Interface mutations in a nanobody designed against a phosphopantetheine-binding protein

The target was a phosphopantetheine-binding protein from Terasakiella pusilla, or possibly one domain of it: MTKQMTREEVTEFLFSKEWVPGVTLDESSLDKTFSEVGLDSLDLLNVIVEFEDELEIDIDINGEENISTLNNVIDLILRIQADPKIQQVG

The starting nanobody (VHH) had the sequence: QVQLQESGGGLVQAGGSLRLSCAASGSSFASYHVGWYRQAPGKEREFVAGISGGGGTKYADSVKGRFTISRDNDTVYLQMNSLKPEDTAVYYCAALREDPDNPYKITRYWGQGTQVTVSS

The two are predicted to dock like this:
Amino acid sequence: MTKQMTREEVTEFLFSKEWVPGVTLDESSLDKTFSEVGLDSLDLLNVIVEFEDELEIDIDINGEENISTLNNVIDLILRIQADPKIQQVG
Amino acid sequence: QVQLQESGGGLVQAGGSLRLSCAASGSSFASYHVGWYRQAPGKEREFVAGISGGGGTKYADSVKGRFTISRDNDTVYLQMNSLKPEDTAVYYCAALREDPDNPYKITRYWGQGTQVTVSS
Repeated sequence: MTKQMTREEVTEFLFSKEWVPGVTLDESSLDKTFSEVGLDSLDLLNVIVEFEDELEIDIDINGEENISTLNNVIDLILRIQADPKIQQVG
Repeated sequence: QVQLQESGGGLVQAGGSLRLSCAASGSSFASYHVGWYRQAPGKEREFVAGISGGGGTKYADSVKGRFTISRDNDTVYLQMNSLKPEDTAVYYCAALREDPDNPYKITRYWGQGTQVTVSS
């Protein structure tokens, strides 16, 4: 059985990690852009990697055109874990 | 499509040094945000060091003072000094690129990994 998280669990995982020293994420952070919360592009890369490891899945962001907020990332994770990317055919 | 290639891994004795390189096939690497990750058998993958397109750097606490990330237009380097057996792992580079016409459209690439083995 592969690991799955509810939206609440994904959100709590995101809040539980110290992605940047001195930056605390909470509910008020969810609709702000990464820049507004103090996260840069390397931090986004790390967020994705950590969720991939926790869920033991591949999160393919190459096709997403609106990854600007933490809620956008949460929405992506919930969609992917429910229907993990299938790259191989036949 | 862009593929990343790591090189520079190998076997080295504790206290030694290695220099890893990460380069992209088929395009300039100058504006990419690049991170190095490592994974030892039975352990979680962990962030090692990263360098943004603008040159800013970040390091995991476990490697600060021993590893240095740097770049030129075509290649990102990880200089690893004072290596310890605990540094033994497969090292992966990953890159993130923002689309120049839509910065919220992002693409991520992985390399295949290079083995670093530090003997005691």

The site centred on a helical stretch of the target where hydrophobic L42, L44, L45 and V49 lay among polar S41 and N46, bordered by acidic D40, D43, E52 and D53. The nanobody covered it with CDR and framework residues, while CDR3 also reached the target segment from D58 to S68. Numbering is sequential along each chain, and residues belong to the nanobody unless identified as the target's.

All structures and outcomes were computed rather than measured, with each effect judged by comparing predicted interfaces. Every design was made from, and compared with, the best design so far.

Design 1. The CDR3 mutation E98D reduced predicted binding. Glutamate had formed a hydrogen bond with target S41, which the shorter aspartate scarcely reached, and N102 lost its hydrogen bond to the backbone of target E65. Preserving the charge apparently did not compensate for the lost reach.

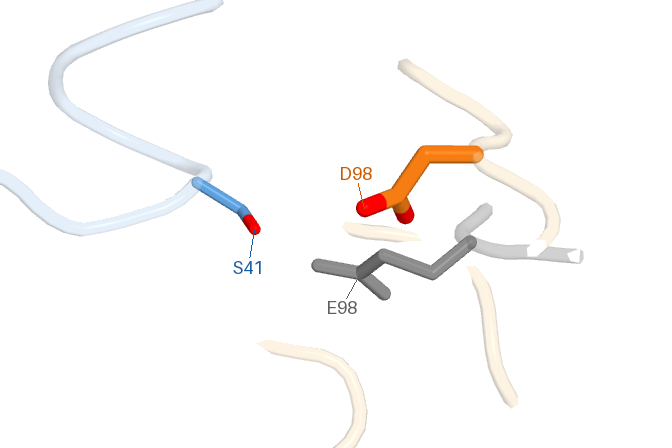
E98D beside target S41, with the old side chain in gray, the new one in orange and the target in blue. In every panel, a dashed line is a polar contact in that particular model; the discussion ignores those that don't recur across predictions.

Design 2. With H33E in CDR1 and R108I in CDR3, computed binding went down. R108 had formed salt bridges with target E52 and D58 and hydrogen bonds with target I59 and N62, whereas isoleucine only grazed target L45 and I48. E33 gained a hydrogen bond to target S41 but lost packing against target L42. Losing the arginine network was a plausible cause, although neither mutation was tested alone.

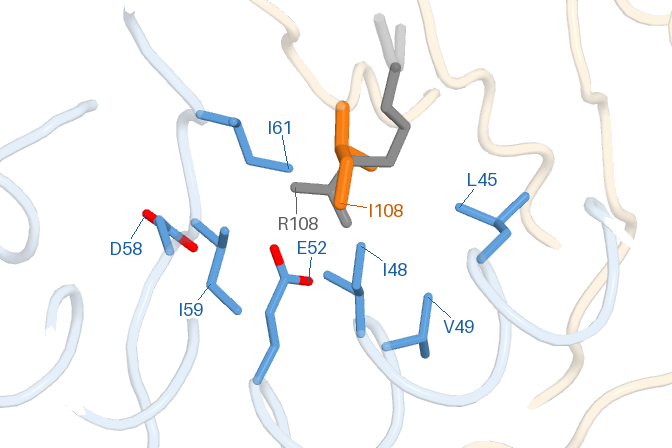
R108I with target L45, I48, E52, D58 and I59.

Design 3. V34Y in CDR1 left predicted binding essentially unchanged. Both side chains made only marginal contact with target L42. Elsewhere, some hydrophobic packing was lost and framework E44 approached the like charge of target D53, while the R45 backbone gained a hydrogen bond to that aspartate. The mutation was not kept.

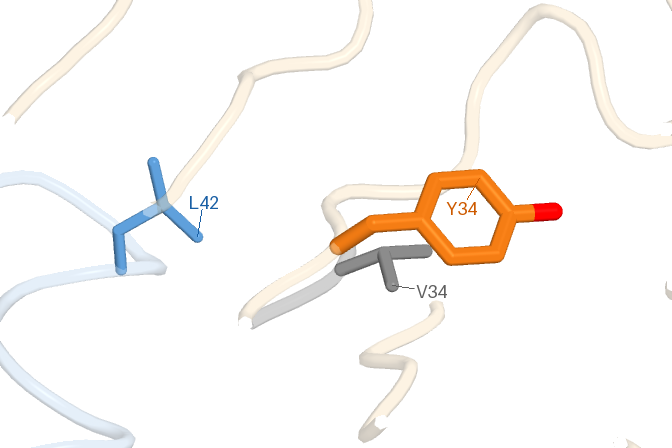
V34Y beside target L42.

Design 4. V34N also made no appreciable difference to computed binding and was set aside. Asparagine hardly met target L42, and the surrounding shifts resembled those with tyrosine. This position seemed to contribute little directly.

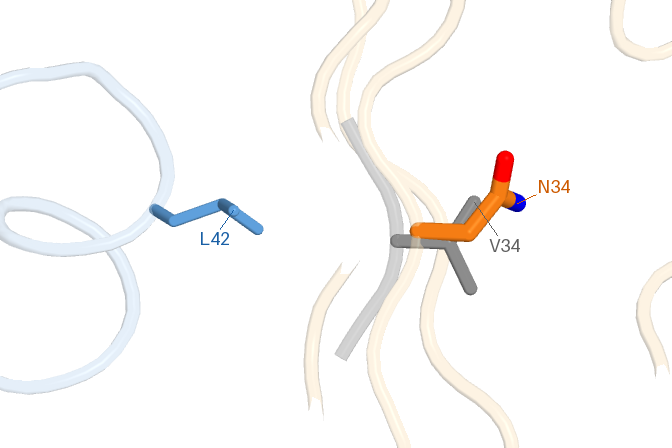
V34N beside target L42.

Design 5. When H33E was paired with Y104F in CDR3, the modelled interface deteriorated. Phenylalanine preserved the packing against target N66 and S68 and the backbone hydrogen bond with target I67. E33 again lost target L42, and N102 lost its bond to target E65. An added negative charge may have been unwelcome on this acidic surface, but its effect was not isolated.

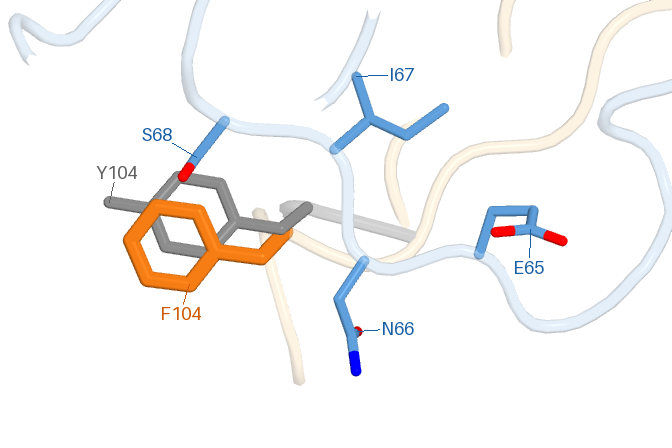
Y104F with target E65, N66, I67 and S68.

Design 6. Combining I51S in CDR2 with L96W in CDR3 was predicted to weaken binding. Position 51 remained peripheral. Tryptophan gained contacts with target S41 and L42, including a hydrogen bond to the serine's backbone, but gave up target L44. A94 and I106 also lost packing, suggesting that the large ring displaced its neighbours.

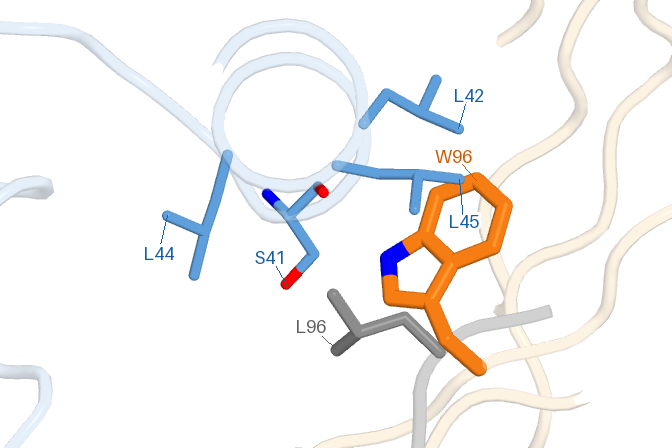
L96W among target S41, L42, L44 and L45.

Design 7. K58S in CDR2 lowered computed binding. Lysine had formed salt bridges with target D40 and D43 while lying against target L42. Serine, short and neutral, replaced none of this, and a new hydrogen bond from framework W110 to target E52 evidently did not make up the loss.

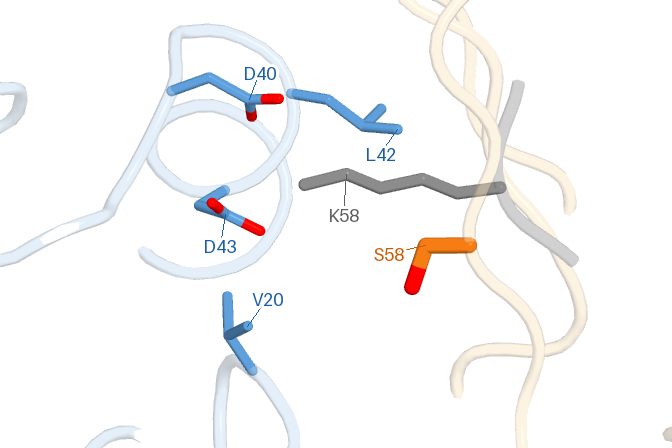
K58S with target V20, D40, L42 and D43.

Design 8. I106Y in CDR3 improved predicted binding. Tyrosine retained the contacts with target L44, I61 and I67, and its larger ring may have filled this hydrophobic patch more completely. L96 gained packing against target S41, although framework R45 lost its salt bridge with target E52. This became the best design so far.

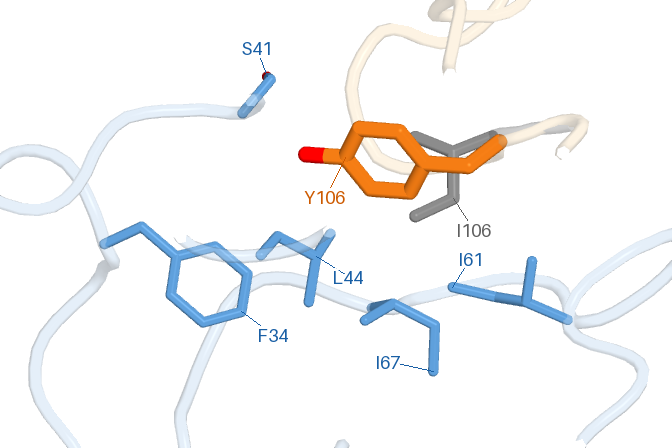
I106Y among target F34, L44, I61 and I67.

Design 9. On the new background, K58G reduced predicted binding. Without a side chain, the position lost both its salt bridges to target D40 and D43 and its packing against target L42. As with serine, the result suggested that a long, positive residue suited this acidic edge.

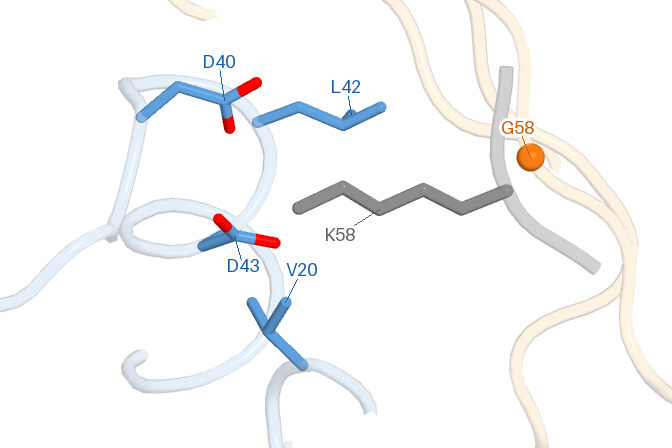
K58G with target V20, D40, L42 and D43.

Design 10. Y104I caused the modelled interface to deteriorate. Isoleucine kept the packing against target N66 and S68 and the backbone bond with target I67, so the contacts did not explain the decline. A β-branched residue may have fitted the loop conformation less well.

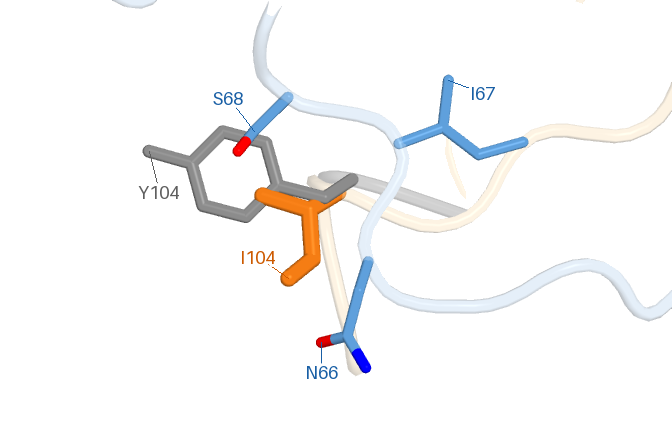
Y104I beside target N66, I67 and S68.

Design 11. The CDR2 mutations G50H and K58R together brought computed binding down. Histidine settled against target L42, while arginine kept the salt bridge with target D43 but lost target D40 and L42. L96 also parted from target L44 and L45, and Y106 from target I61. Added bulk in CDR2 may have disturbed the seating of CDR3.

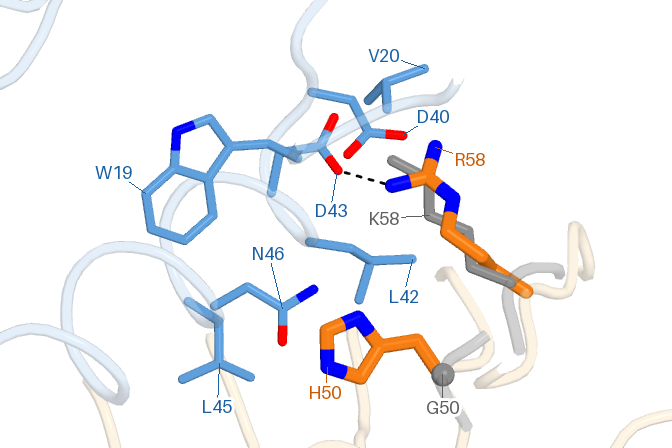
G50H and K58R with target D40, L42, D43 and L45.

Design 12. With G35Y in CDR1 and E98Q in CDR3, predicted binding was greatly reduced. The nanobody adopted a different pose, in which Y35 lay against target L42, L45 and V49 and Q98 lacked the hydrogen bond to target S41. The original pose perhaps had no room for a ring at position 35, though the two effects could not be separated.

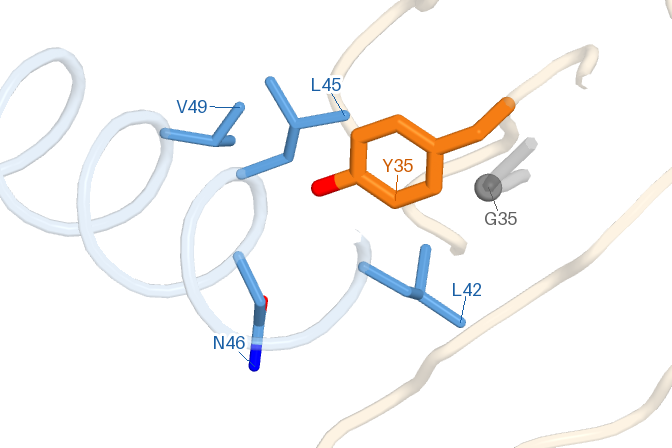
G35Y with target L42, L45, N46 and V49.

Design 13. H33A and Y104G were together predicted to strengthen binding. Alanine maintained histidine's packing against target S41 and L42. Glycine gave up side-chain packing but formed backbone hydrogen bonds with target N66 as well as I67, possibly because its flexibility let the chains pair more closely. K58 exchanged its salt bridge with target D40 for a hydrogen bond to the backbone of target W19, and E98 lost its bond to target S41. Both mutations were carried forward, their separate contributions unknown.

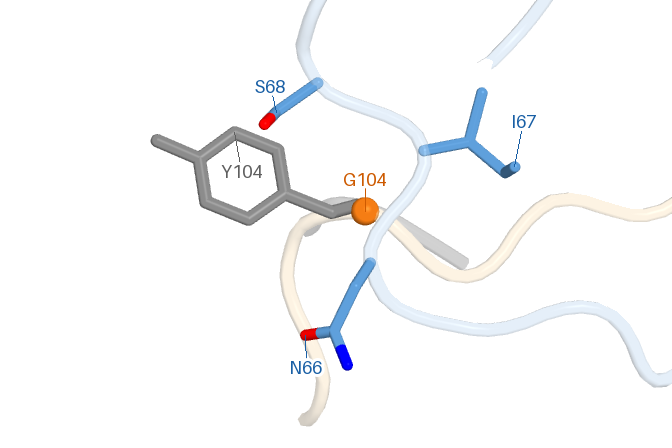
Y104G beside target N66, I67 and S68.

Design 14. After S31Y in CDR1 and T107Y in CDR3, computed binding went up. Direct contacts offered no explanation, since position 31 had no stable partner before or after and Y107 largely lost threonine's contact with target N62. The benefit may have been indirect, as L96 regained target S41 and Y106 now reached target F34. Both mutations joined the best design so far.

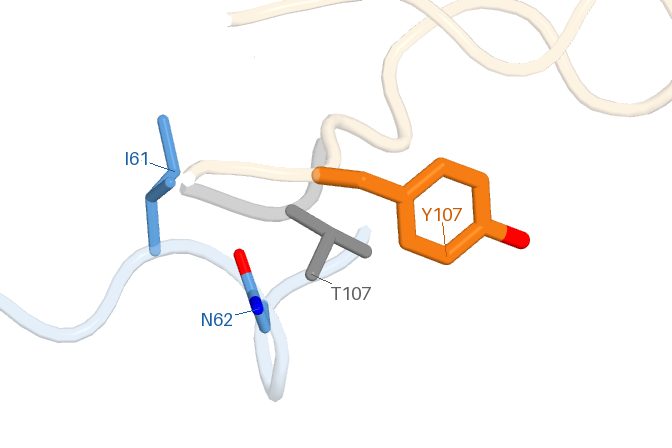
T107Y beside target I61 and N62.

Design 15. The CDR3 pair L96V and G104L worsened the modelled interface. The shorter valine held target L45 but lost target S41 and L44. Leucine at 104 restored packing against target N66 and S68 at the expense of the backbone bond to target N66. Either loss could have accounted for the result.

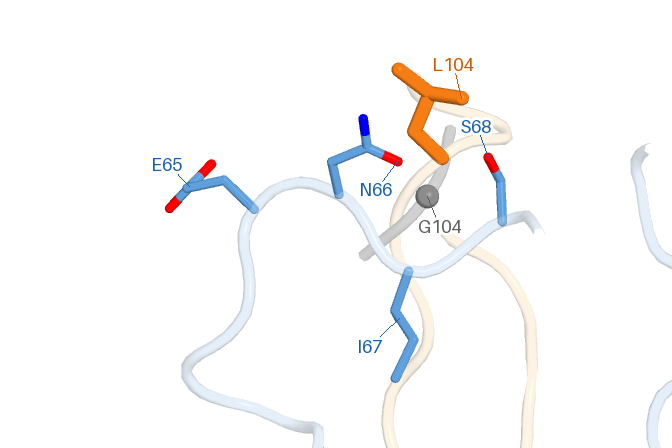
G104L with target E65, N66, I67 and S68.

Design 16. S52W and K58Y, both in CDR2, sharply lowered computed binding. These positions had sat near target L42, but in an altered pose both rings met target L45 and I61, and W52 formed a hydrogen bond with target E52. The aromatic pair was probably too bulky for the original arrangement.

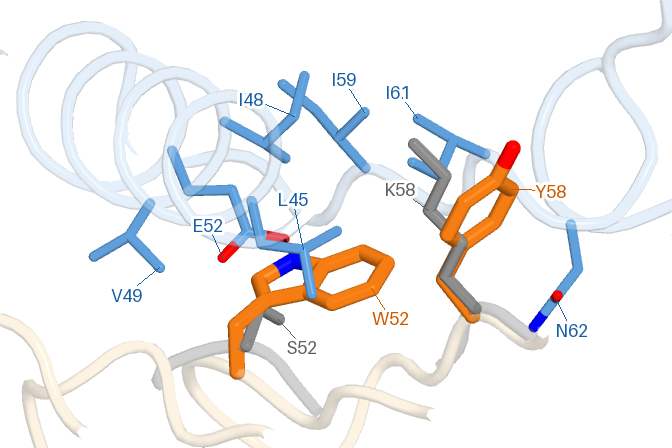
S52W and K58Y with target L45, I48, V49, E52 and I61, the old nanobody superimposed on the new pose.

Design 17. L96K was predicted to weaken binding severely. Lysine contacted target S41, L44 and L45 just as leucine had, while Y106 lost target F34. The likely cost was burying a charge against hydrophobic side chains without an acidic partner.

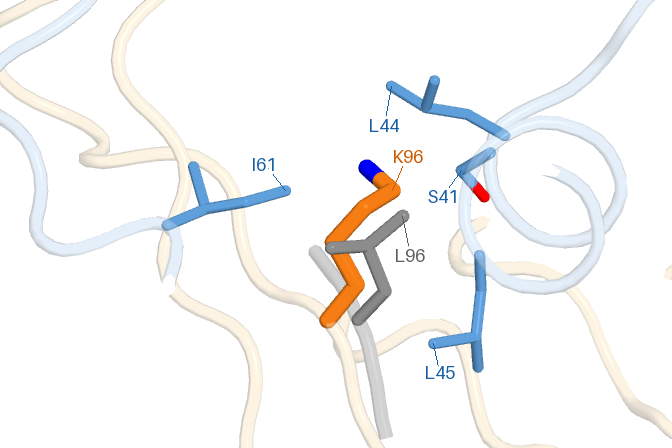
L96K among target S41, L44, L45 and I61.

Design 14 was the best overall, combining S31Y, H33A, Y104G, I106Y and T107Y. Its interface was confidently modelled, and its predicted binding was far better than that of the starting nanobody.

Its sequence was: QVQLQESGGGLVQAGGSLRLSCAASGSSFAYYAVGWYRQAPGKEREFVAGISGGGGTKYADSVKGRFTISRDNDTVYLQMNSLKPEDTAVYYCAALREDPDNPGKYYRYWGQGTQVTVSS

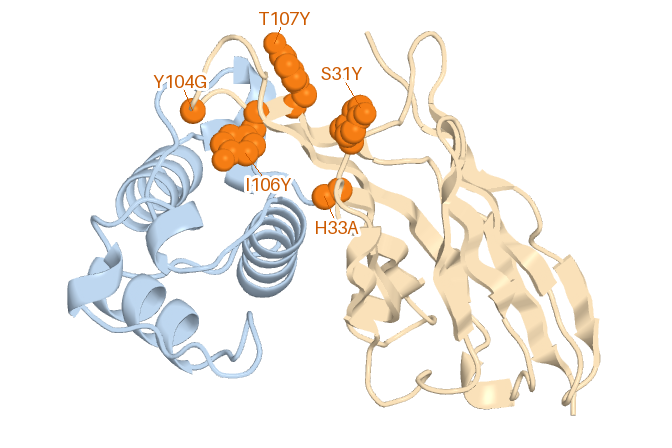
The final complex, with the target in pale blue, the nanobody in pale orange and the mutated side chains as orange spheres.

Overall, the predictions favored uncharged, closely fitting residues over the target's hydrophobic centre: leucine at 96 against target L44 and L45, and tyrosine at 106 against target F34, L44, I61 and I67. A94 and the framework aromatics Y37, F47 and W110 completed the cover of the helix. Long, positive side chains suited the acidic rim, with R108 facing target E52 and D58 and R45 facing target D53. Lysine remained preferred at 58, although in the final model it only rested against target L42. Alanine at 33 and glycine at 104 were favored as a pair, with glycine bonding to the target loop backbone, and the tyrosines at 31 and 107 were likewise favored together, for less clear reasons.

The predictions argued against a positive charge at 96, a small residue at 58 and isoleucine at 104. Paired mutations gave less certain grounds for avoiding glutamate at 33, removal of the arginine at 108, and large rings at 35, 52 or 58, which accompanied a change of pose.